The target is a ribonuclease H1 N-terminal domain-containing protein from Boletus edulis BED1.

Target sequence: MPVVTAPPVPTLLDSPVTTVKVNGQTIYRKTYKGTDFDVPKEDSEGPFYVITKGYRIGIIDNWGVASDAVTGVSGAVFCKVDTMEAALAKMLRAIDSKAAKVLEKK

Starting nanobody, numbered sequentially along the chain: QVQLVESGGGLVQPGGSLRLSCAASRSLKNALLYGWYRQAPGKERESVASHIFLGPIKYADSVKGRFTISRDNAKNTVYLQMNSLKPEDTAVYYCTTNYGLVLGRSWGQGTQVTVSS

All the structures and outcomes here come from computer predictions, and none is an experimental measurement.

We begin with N30T, L54N, L101I and V102P. The nanobody's Asn30 and Leu54 hydrogen-bond to the target's Ser44 and Glu85. In CDR3, Leu101 nestles among target residues including Phe37, Val39, Met84 and Leu88, while Val102 lies against the target's Tyr28.

The variant is expected to be a much weaker binder. It has no reliable pose, so we can only suspect that a branched isoleucine and a rigid proline distort CDR3.

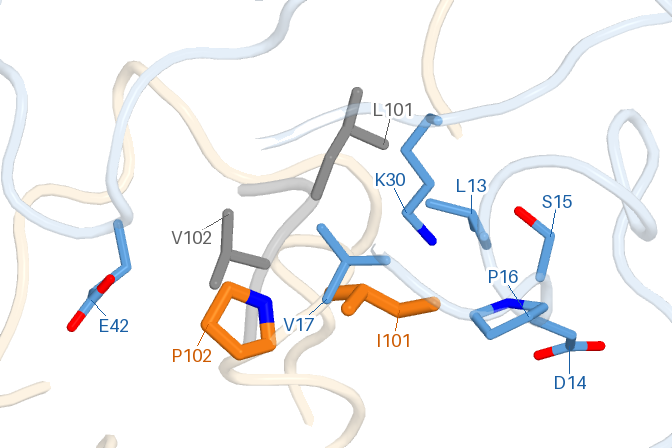
L101I and V102P overlaid on the earlier pose near target Leu13, Lys30 and Glu42, with old side chains gray, new ones orange and target residues blue. In every panel, a dashed line is a polar contact in that particular model; the text follows the consensus of the predictions, so the two can differ.

The starting design remains the baseline for L101E and V102M, which replace the same two CDR3 residues beside the target's Leu88 and Tyr28.

We expect a far weaker binder, and the model cannot place it with confidence. Burying glutamate among hydrophobic side chains is probably costly, though methionine may contribute.

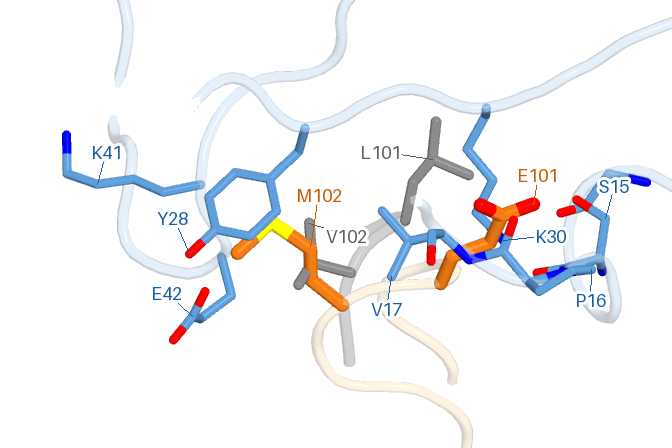
L101E and V102M overlaid on the earlier pose near target Tyr28, Lys30 and Glu42.

In CDR1, K29R and L33D replace a lysine resting on the target's Thr83 and a leucine touching its Leu13.

Predicted binding falls sharply, with no dependable pose. The new aspartate may be repelled by the target's nearby Asp14.

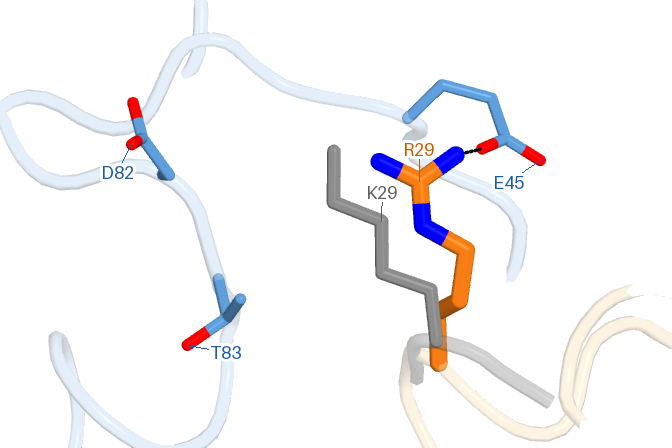
K29R beside target Glu45, Asp82 and Thr83.

Next come F53W and R105V. Phe53, in CDR2, lies against the target's Val9, Glu85 and Leu88, and Arg105 touches its Val4.

This too is expected to be a much weaker binder. No convincing complex emerges, perhaps because tryptophan is too bulky here.

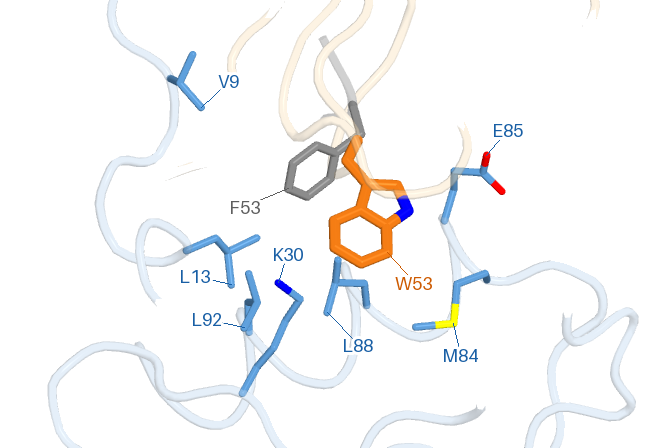
F53W near target Val9, Glu85 and Leu88.

L33R and L103R replace leucines that touch the target's Leu13 and Glu42, respectively.

The pair is expected to make a stronger binder and becomes the baseline. Arg33 keeps the Leu13 contact and adds a salt bridge to the target's Asp14. Arg103 and its neighbours Gly100 and Val102 form backbone hydrogen bonds to Glu42, although the nanobody's Asn30 lets go of target Ser44. Arginine plausibly suits both sites because its long stem can pack while its charge complements an acidic surface.

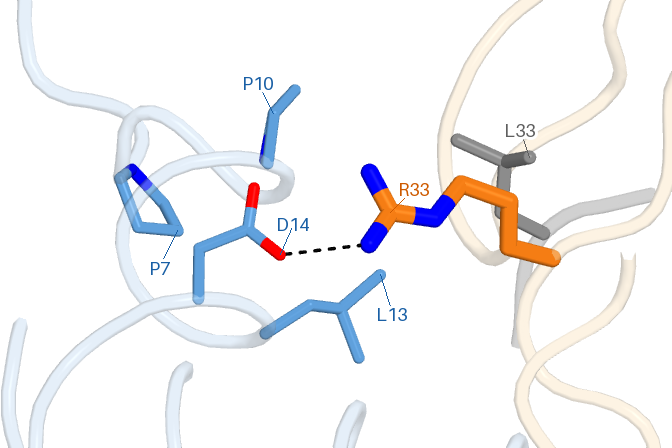
L33R beside target Leu13 and Asp14.

On that baseline we have N30Y, L54W, V102A and R103Y. Asn30 now meets the target's Phe48 and Met84, Leu54 its Ala89, Val102 its Tyr28, and Arg103 its Glu42.

A far weaker binder is expected, and its position is uncertain. The new rings may crowd the interface, but we cannot separate the substitutions' effects.

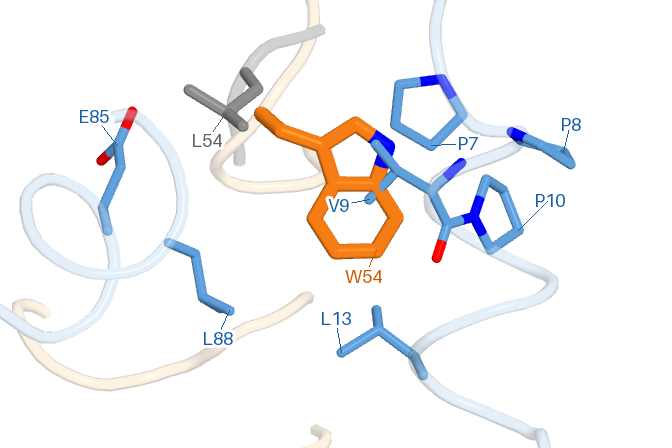
L54W overlaid on the earlier pose near target Val9, Glu85 and Leu88.

R33Y and L54I change the arginine paired with the target's Asp14 and the leucine on its Ala89.

The result is expected to be a weaker binder. Tyr33 still touches target Leu13, and Ile54 still touches Ala89, but the salt bridge disappears, as does the nanobody's Phe53 contact with Leu13. The missing charge is a likely cause.

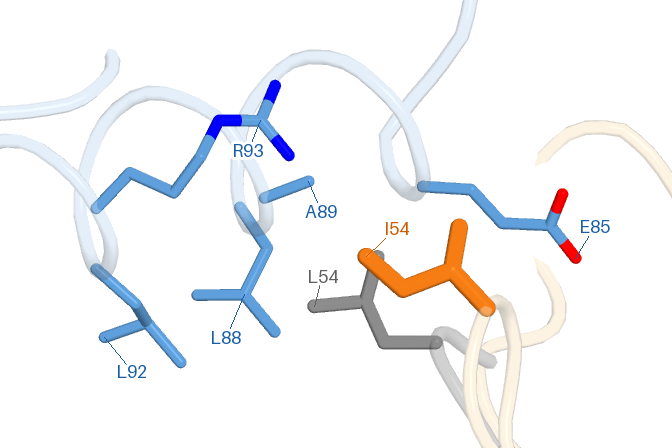
L54I near target Glu85, Leu88 and Ala89.

With L101N and V102P we return to CDR3, where Leu101 sits against the target's Val39, Met84 and Leu88, and Val102 hydrogen-bonds through its backbone to target Glu42.

Expected binding is much weaker, and no pose is trustworthy. Asparagine is polar for such a pocket, and proline has no backbone NH to donate.

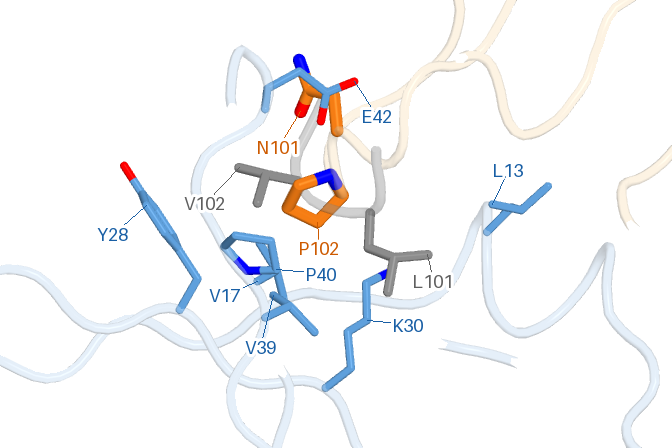
L101N and V102P overlaid on the earlier pose near target Tyr28, Val39 and Glu42.

This round combines N30Q, F53I, N98Q and G100S. Asn30 bonds to the target's Met84 backbone, Phe53 covers its Leu13, Glu85 and Leu88, and Gly100 bonds to its Glu42. Asn98 has no consistent partner.

Here we expect a stronger binder, so all four are carried forward. Gln30 hydrogen-bonds to the backbone of target Glu45, Asp82 and Met84, probably helped by its longer reach. Ile53 keeps only Glu85, while neighbouring Leu54 gains target Val9, Glu85 and Leu88, perhaps using the freed space. Gln98 grazes target Leu13 and Ser100 rests on Glu42, though CDR3's backbone bonds to Glu42 are lost. No single substitution can claim the gain.

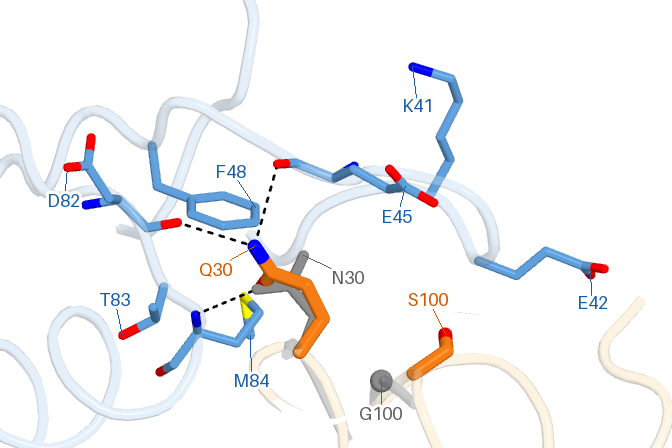
N30Q and G100S near target Glu42, Glu45, Asp82 and Met84.

Now consider R33E, I53F, R103L and R105E. Arg33 and Arg103 form salt bridges with the target's Asp14 and Glu42, Ile53 touches its Glu85, and Arg105 has no lasting contact.

The design is expected to be a far weaker binder and finds no credible pose. Removing the bridging arginines and adding acids probably works against this negatively charged surface.

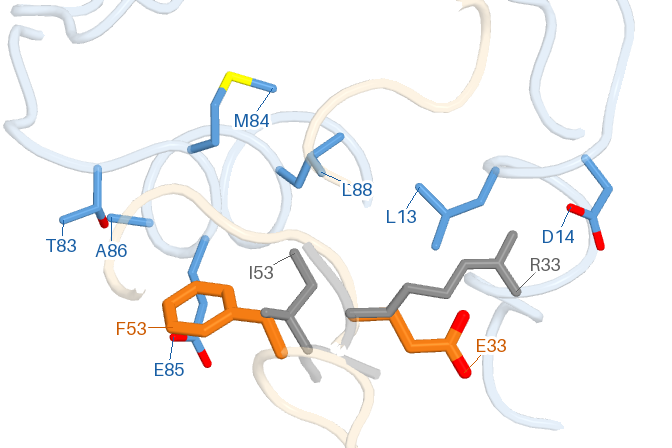
R33E and I53F overlaid on the earlier pose near target Leu13, Asp14 and Glu85.

L32I, I52F, L101I and V102M are all hydrophobic exchanges. Leu32 touches the target's Leu13 and Met84, Ile52 its Val9 and Pro10, Leu101 the pocket around its Val39, and Val102 its Tyr28.

The prediction is for a much weaker binder, with no settled placement. Shape apparently matters as well as hydrophobicity somewhere among these positions.

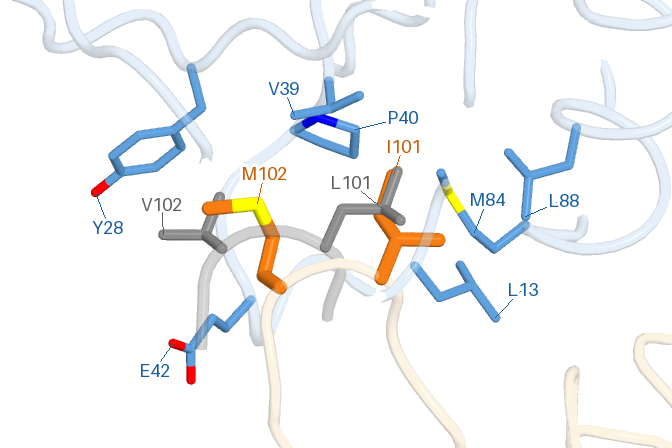
L101I and V102M near target Tyr28, Val39 and Leu88.

I53H and L101W introduce rings where isoleucine meets the target's Glu85 and leucine meets its Val39, Met84 and Leu88.

Again a far weaker binder is expected, without a reliable pose. Tryptophan may overfill the pocket, though histidine could share the blame.

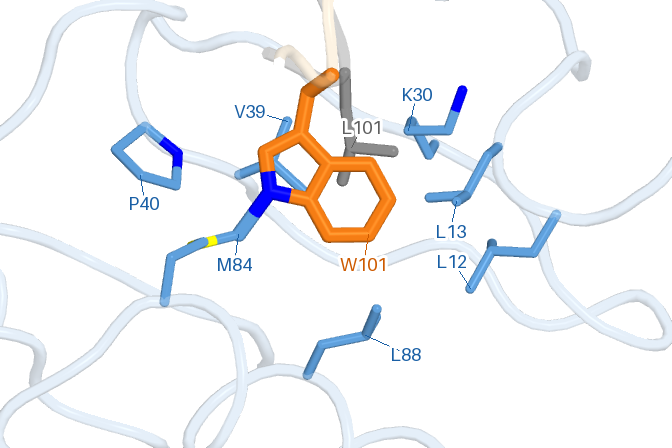
L101W among target Val39, Met84 and Leu88.

Then come Q30V, L32Y, V102K and R103N. Gln30 bonds to the backbone of target Glu45, Asp82 and Met84, while Leu32 touches the target's Leu13 and Met84, Val102 its Tyr28, and Arg103 its Glu42.

Together they are expected to make a much weaker binder. Val30 retains only packing, Tyr32 adds target Leu88, Lys102 shifts to target Val17, and Asn103 loses steady contact. The nanobody's Arg33 also parts from Asp14. The added contacts apparently cannot repay the lost hydrogen bonds and salt bridges.

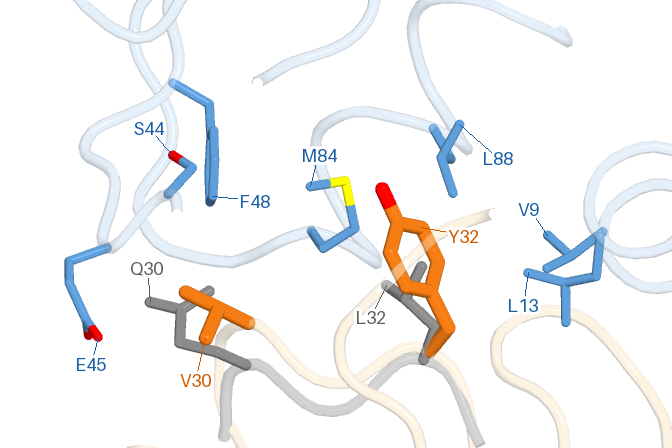
Q30V and L32Y near target Leu13, Glu45, Phe48 and Met84.

R26K and Y99L replace a CDR1 arginine that engages the target's Ser44 backbone and Glu45, and a CDR3 tyrosine with no steady contact.

This variant is expected to be a stronger binder and takes over as the baseline. Lys26 forms a salt bridge with target Asp43, while Leu99 still has no regular partner. Elsewhere, Leu54 and Gln98 gain hydrogen bonds to the target's Glu85 and Leu13, and Leu101 loses some packing. The loops may settle more favourably, but the contacts do not clearly explain the gain.

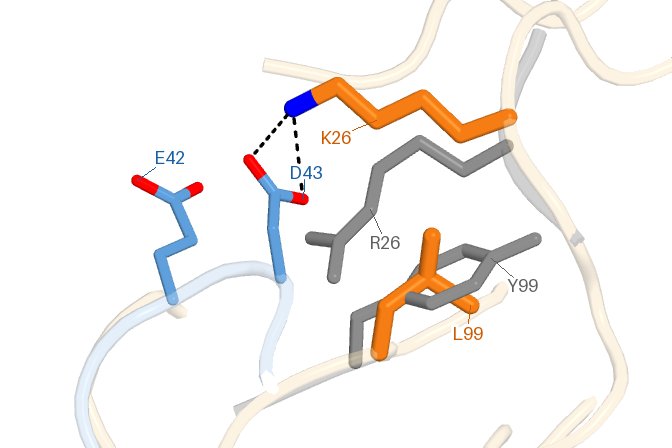
R26K and Y99L near target Glu42 and Asp43, with the old binder overlaid on the new pose.

Q30Y and R103H replace the glutamine bonded to the backbone of target Asp82 and Met84, and the arginine paired with target Glu42.

We expect a weaker binder. Tyr30 merely rests on target Glu45, and His103 only brushes target Lys41. The lost hydrogen bonds and salt bridge likely account for the decline.

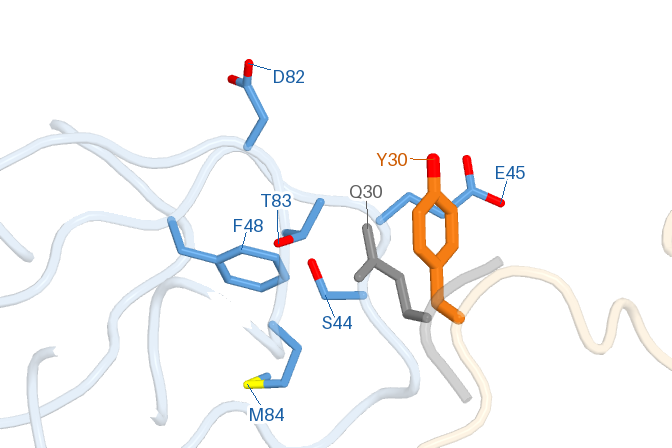
Q30Y near target Glu45, Asp82 and Met84.

I53F and L54F change CDR2, where both original residues touch the target's Glu85 and Leu88, and Leu54 also reaches its Val9 and Ala89.

Predicted binding is far weaker. Phe53 gains Val9, but Phe54 loses its packing against Val9, Glu85 and Leu88, and the nanobody's Leu32 leaves target Met84. Adjacent rings may fit this helix poorly.

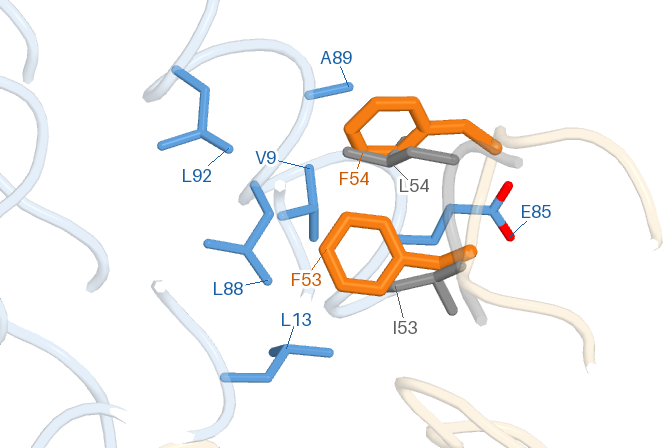
I53F and L54F near target Val9, Glu85, Leu88 and Ala89.

The best design therefore carries R26K, N30Q, L33R, F53I, N98Q, Y99L, G100S and L103R. It has a confidently modelled interface and is expected to be a much stronger binder than the start.

Its sequence is: QVQLVESGGGLVQPGGSLRLSCAASKSLKQALRYGWYRQAPGKERESVASHIILGPIKYADSVKGRFTISRDNAKNTVYLQMNSLKPEDTAVYYCTTQLSLVRGRSWGQGTQVTVSS

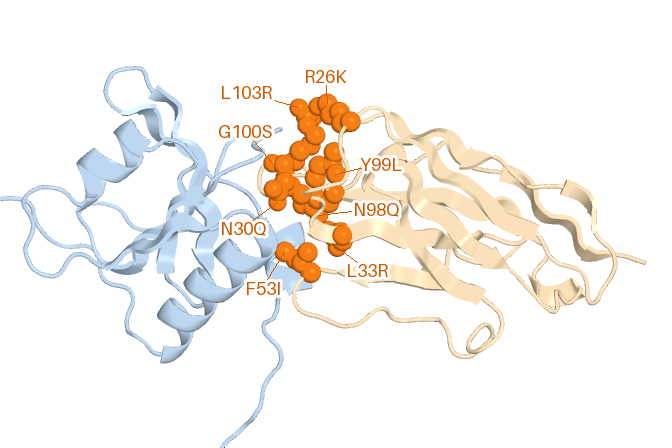
The whole final complex, with the target pale blue, the binder pale orange and side chains that differ from the start as orange spheres.

For this target, the predictions favor aliphatic packing surrounded by positive charge. On the nanobody, Leu101 fits against target Val39, Met84 and Leu88, with Val102 against target Tyr28. Leu32, Ile52, Ile53 and Leu54 cover the target's Val9, Leu13 and the helix around Leu88. Lys26, Arg33 and Arg103 pair with the target's Asp43, Asp14 and Glu42, while Gln30 supplies a long, polar side chain that reaches the target backbone.

The predictions disfavor acids at nanobody position 33, loss of Arg103, rings at 30 or in place of Ile53 and Leu54, and replacement of Leu101 or Val102, even with other hydrophobic residues. Because substitutions always came in groups, each of these preferences remains an inference.